The target was 2-C-methyl-D-erythritol 4-phosphate cytidylyltransferase from Pseudomonadota.

Target sequence: MTVALIVAAGRGHRLGGPIPKQYRLLDGVPILRRTAEALRRHASMRAVFVVINPADRALYDEAMSGLGLPEPVAGGASRQESVRNGLEAIASVAPERVLIHDGVRPFVAPDVIGAVIGALDRVPGAVVGVPVTDTLKRCSGAIVTGTVDRADLWRAQTPQGFRYDAILGAHRLAQTAHRGRDFTDDCAVAELAGLAIEMVPGSEENFKITTEADLLRAEALLRERARALAG

Starting nanobody, numbered sequentially along the chain: EVQLVESGGGLVQPGGSLRLSCAASGFTFSNYAMSWVRQAPGKGLEWVATIYGRDGRTDYVDSVKGRFTISRDNAKKSLYLQMNSLRAEDTAVYYCAKYRVSDSGEVKEYRGQGTLVTVSS

All structures and binding changes described here were computed rather than measured.

The first candidate put phenylalanine in place of Tyr99 in the binder's CDR3, and predicted affinity fell sharply. The tyrosine had rested against target Leu173, Ala177, His178 and Leu192, whereas the variant could not be placed reliably. Since only a hydroxyl was removed, that polar group probably mattered.

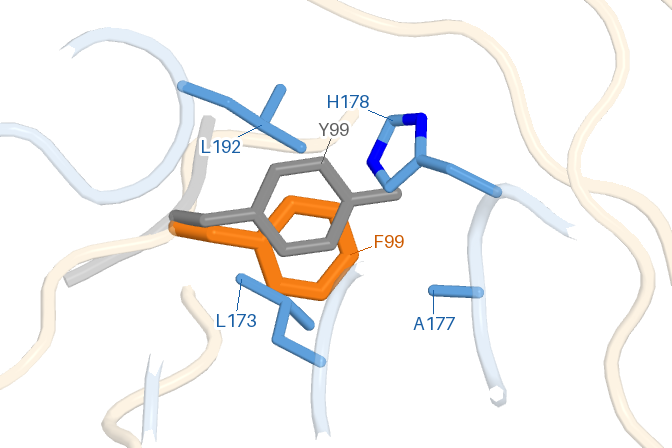
Phenylalanine in place of Tyr99 beside target Leu173, Ala177, His178 and Leu192, with the old side chain gray, the new one orange and target residues blue. Throughout, dashed lines are the polar contacts of just the one model drawn; some don't hold up in repeat predictions, and the text doesn't count them.

With lysine in place of Arg57 in CDR2 and glycine in place of both Arg100 and Asp103 in CDR3, binding was predicted to weaken greatly relative to the current lead, still the starting design. Arg57 and Asp103 had formed salt bridges with target Glu191 and Arg163, respectively, while Arg100 only grazed target Ala193. No dependable pose emerged; lost charge pairing and a more flexible loop were both plausible causes.

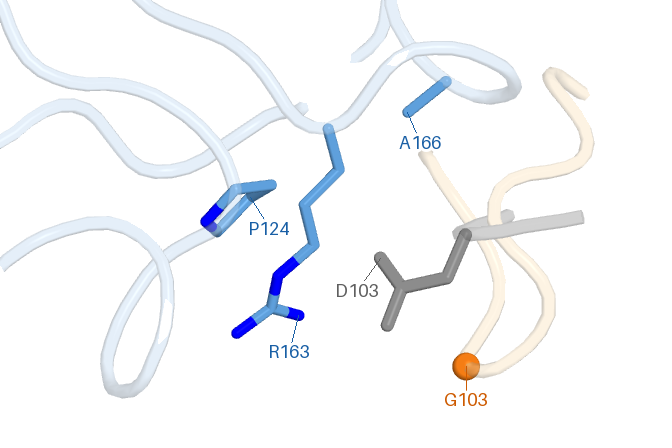
Glycine in place of Asp103, laid onto the earlier pose, near target Pro124, Arg163 and Ala166.

Judged against the current lead, a candidate with histidine in place of Tyr32, glutamate in place of Asp59 and phenylalanine in place of Arg100 had a looser modelled hold. Tyr32 in CDR1 had lain against target Gly194, and Asp59 in CDR2 had paired with target Arg181. The longer glutamate may have fitted that salt bridge poorly, but the new geometry was uncertain and no edit was isolated.

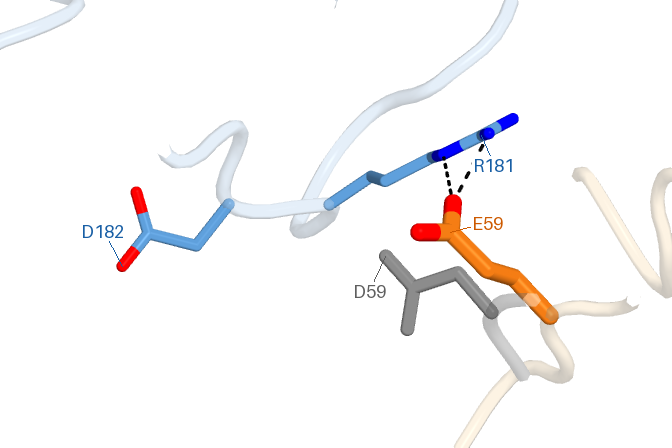
Glutamate in place of Asp59, near target Arg181 and Asp182.

For methionine in place of Tyr32 and tyrosine in place of both Val101 and Ser102, computed affinity dropped steeply. In CDR3, Ser102 had merely brushed the target, but Val101 had nestled against target Ala166, Gly169 and Ala193, making a backbone-to-backbone hydrogen bond with Ala193. The variant found no convincing placement, perhaps because an aromatic ring could not fit so close to the target's helices.

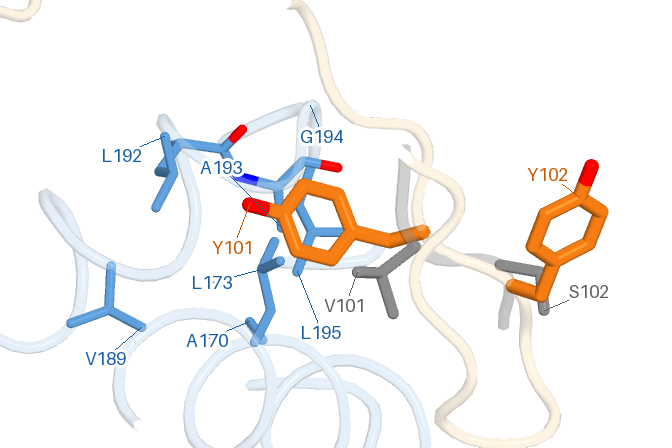
Tyrosine in place of Val101 and Ser102, laid onto the earlier pose, near target Ala170, Leu173 and Ala193.

Phenylalanine in place of Arg57, on its own, weakened predicted binding relative to the current lead. The new contacts were unresolved, but a neutral ring cannot keep the salt bridge to target Glu191, which probably explained the loss.

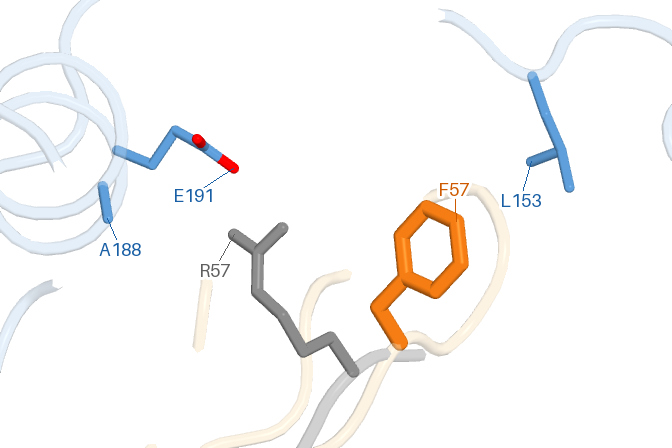
Phenylalanine in place of Arg57, near target Leu153, Ala188 and Glu191.

With glutamate in place of Tyr32, the expected hold was looser than the current lead's. The ring had covered target Gly194, where the absence of a side chain exposes the backbone. A charged, flexible group presumably suited that surface less well, although no reliable pose showed how.

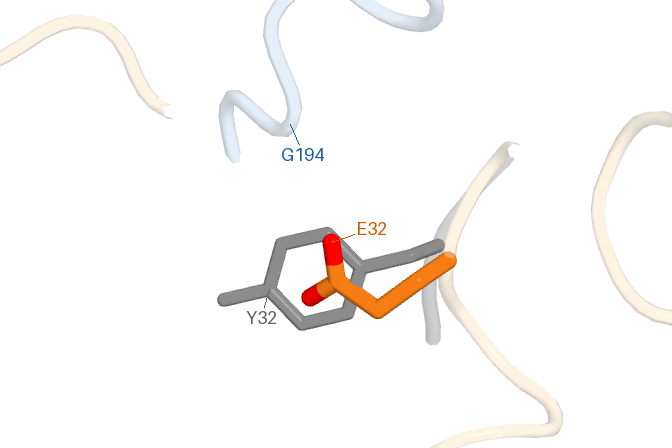
Glutamate in place of Tyr32, beside target Gly194.

The next candidate combined serine in place of Thr50, phenylalanine in place of Tyr99 and tyrosine in place of Val107, and predicted affinity fell a long way. Thr50 in CDR2 had touched and hydrogen-bonded to target Arg181, and Val107 in CDR3 had met target Leu173. Their replacements could not be located with confidence. The edit at position 99 had already been costly alone, so little could be inferred about the other two.

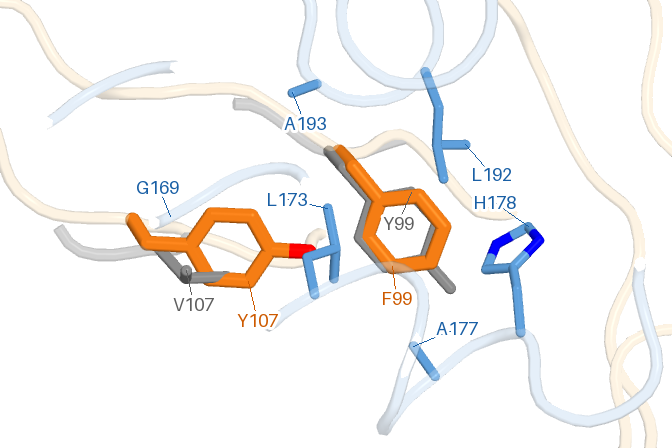
Phenylalanine in place of Tyr99 and tyrosine in place of Val107, laid onto the earlier pose, near target Leu173, His178 and Leu192.

Threonine in place of Ala33 in CDR1 was predicted to weaken binding relative to the current lead. The alanine had only skimmed target Glu191 and Leu192. A branched side chain may have been crowded there, but the modelled complex was too uncertain to tell.

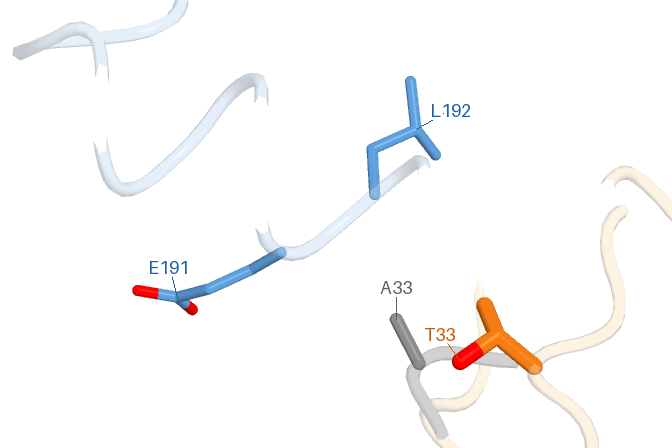
Threonine in place of Ala33, near target Glu191 and Leu192.

Against the current lead, alanine in place of both Val101 and Ser102, with proline in place of Asp103, gave a much looser computed hold. No trustworthy pose remained. Possible causes included reduced packing at position 101, loss of the salt bridge to target Arg163 and proline's restriction of the loop backbone.

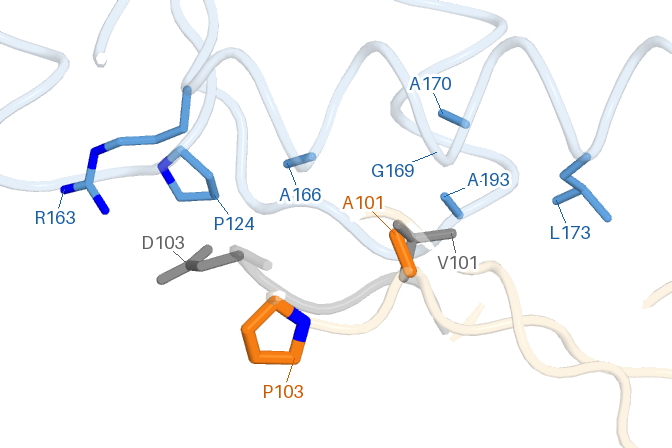
Alanine in place of Val101 and proline in place of Asp103, near target Arg163, Ala166, Gly169 and Ala193.

With phenylalanine in place of Arg57, glutamine in place of Arg100 and tryptophan in place of Val107, predicted affinity rose sharply. Tryptophan kept the valine's contact with target Leu173 and reached Thr176 on the same helix, while binder Val101 gained packing against target Ala170. Gln100, like the arginine, only grazed target Ala193, and Phe57 gave up the salt bridge without finding a steady partner. Broader coverage of the helix by the large indole ring was a plausible source of the gain, though no candidate isolated it. All three edits were carried forward in what became the current lead.

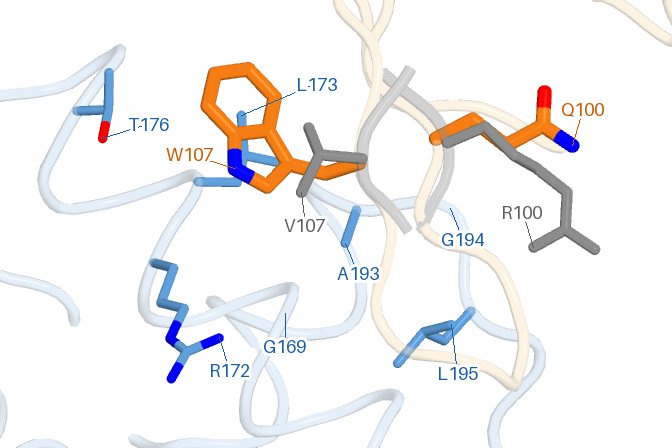
Tryptophan in place of Val107 and glutamine in place of Arg100, near target Leu173, Thr176 and Ala193.

Aspartate in place of Tyr32, asparagine in place of Asp59 and lysine in place of Glu109 greatly weakened modelled binding relative to the current lead. These edits removed the ring over target Gly194, neutralized a partner of target Arg181 and reversed a CDR3 charge that had scarcely reached target Ala177. Without a credible new pose, their effects could not be separated.

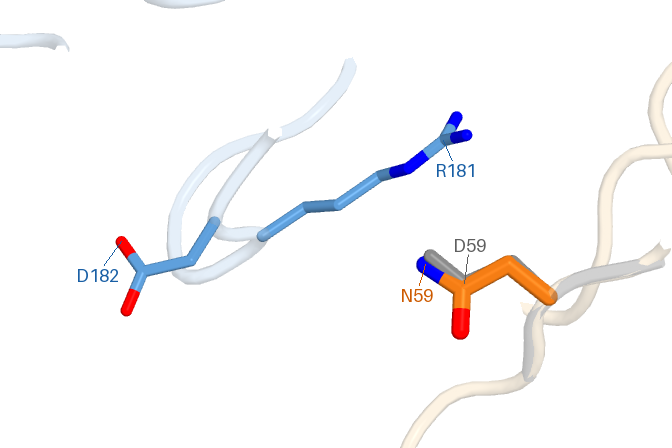
Asparagine in place of Asp59, laid onto the earlier pose, near target Arg181 and Asp182.

Compared with the current lead, the candidate with threonine in place of Val101 was expected to hold the target far more loosely. Valine had sat among target Ala166, Gly169, Ala170 and Ala193. Threonine has nearly the same shape but exchanges a methyl for a hydroxyl, so although its placement was unclear, the result suggested that this patch disfavored polarity.

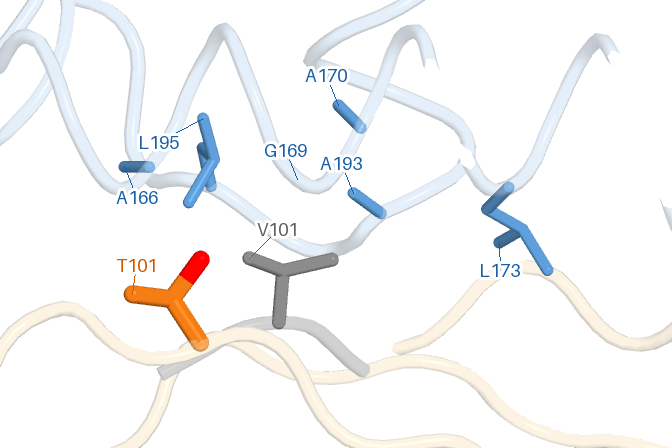
Threonine in place of Val101, among target Ala166, Gly169, Ala170 and Ala193.

With phenylalanine in place of Tyr32, computed affinity went up, and this candidate became the current lead. Both rings lay against target Gly194, so the contacts did not explain the gain. Together with the earlier losses at this position, it suggested that the ring was useful and the hydroxyl dispensable.

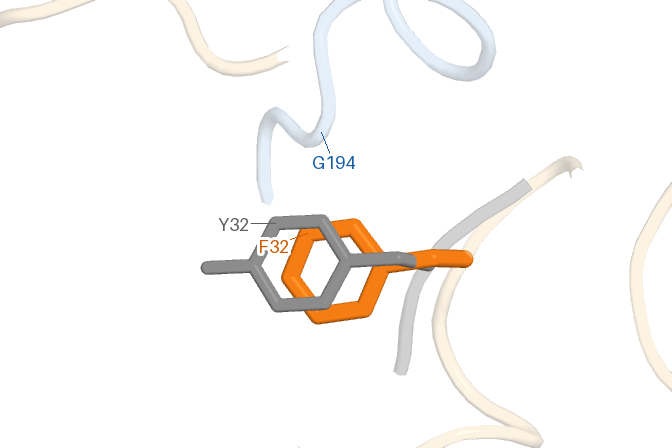
Phenylalanine in place of Tyr32, beside target Gly194.

Leucine in place of Val101 was predicted to weaken binding greatly relative to the current lead. The valine's close fit against the target's alanines and Gly169 gave way to an ill-defined complex. Leucine is also nonpolar but longer and differently branched, which implied that shape mattered here as well as polarity.

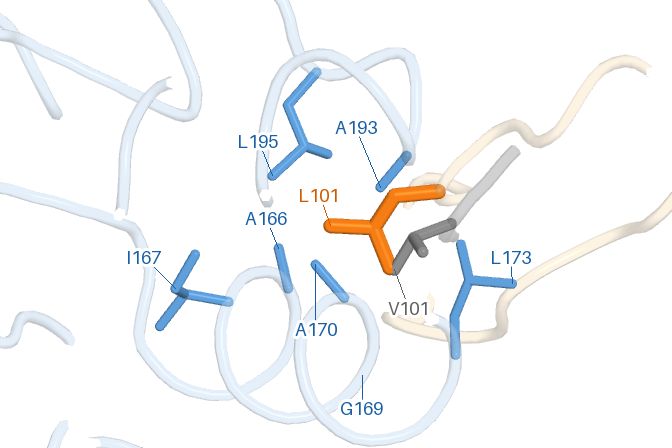
Leucine in place of Val101, laid onto the earlier pose, among target Ala166, Gly169, Ala170 and Ala193.

Judged against the current lead, histidine in place of Tyr99, proline in place of Val101 and glutamate in place of Asp103 left a far looser predicted hold. In that lead, Tyr99 also hydrogen-bonded to target His178, while Asp103 now only brushed target Arg163, Asp165 and Ala166. The variant had no clear binding geometry. Histidine may have lacked tyrosine's reach, and proline may have disrupted the backbone hydrogen bond to target Ala193.

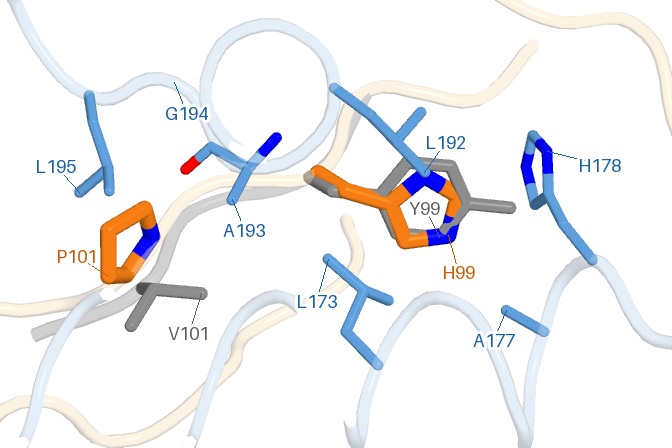
Proline in place of Val101 and histidine in place of Tyr99, laid onto the earlier pose, near target Leu173, His178 and Ala193.

With aspartate in place of Phe57, modelled affinity fell steeply. The phenylalanine had made only glancing contact with target Thr184, too little to explain the loss, and the variant could not be positioned reliably. Repulsion from target Glu191, once the partner of binder Arg57, was one possibility.

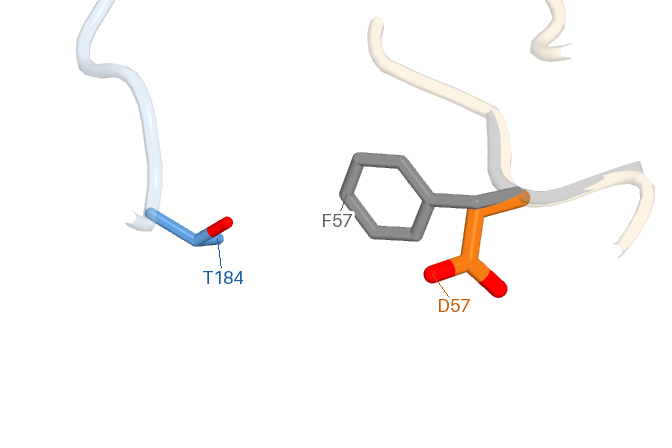
Aspartate in place of Phe57, laid onto the earlier pose, near target Thr184.

The best design overall carried phenylalanine in place of both Tyr32 and Arg57, glutamine in place of Arg100 and tryptophan in place of Val107. It was predicted to bind far better than the starting nanobody, with moderate confidence in its modelled interface.

Final sequence: EVQLVESGGGLVQPGGSLRLSCAASGFTFSNFAMSWVRQAPGKGLEWVATIYGRDGFTDYVDSVKGRFTISRDNAKKSLYLQMNSLRAEDTAVYYCAKYQVSDSGEWKEYRGQGTLVTVSS

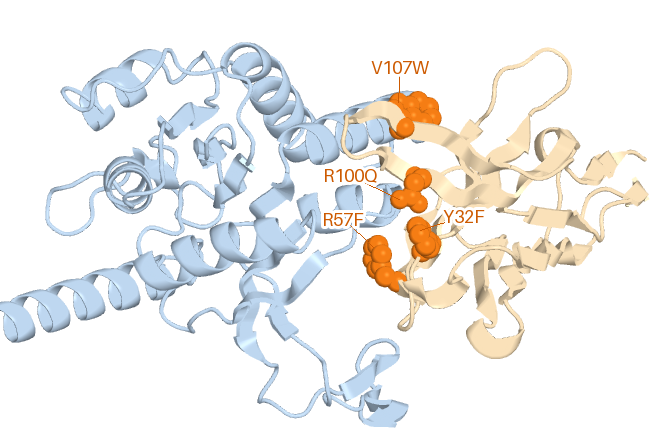
The whole final complex, with the target pale blue, the binder pale orange and the side chains that differ from the start as orange spheres.

The predictions favored a binder whose CDR3 fitted closely against the target's helices: tyrosine with its hydroxyl at position 99 beside target His178, a compact nonpolar valine at 101 among the target's alanines and Gly169, and probably a broad tryptophan at 107 over target Leu173 and Thr176. At binder position 32, they preferred a plain aromatic ring against target Gly194. Binder Trp47, Thr50, Tyr52 and Asp59 surrounded target Arg181 with packing, hydrogen bonds and a complementary charge, although none was edited alone. The predictions argued against a polar or larger side chain at binder position 101, removal of the hydroxyl at 99, threonine at 33, and a negative charge at 32 or 57.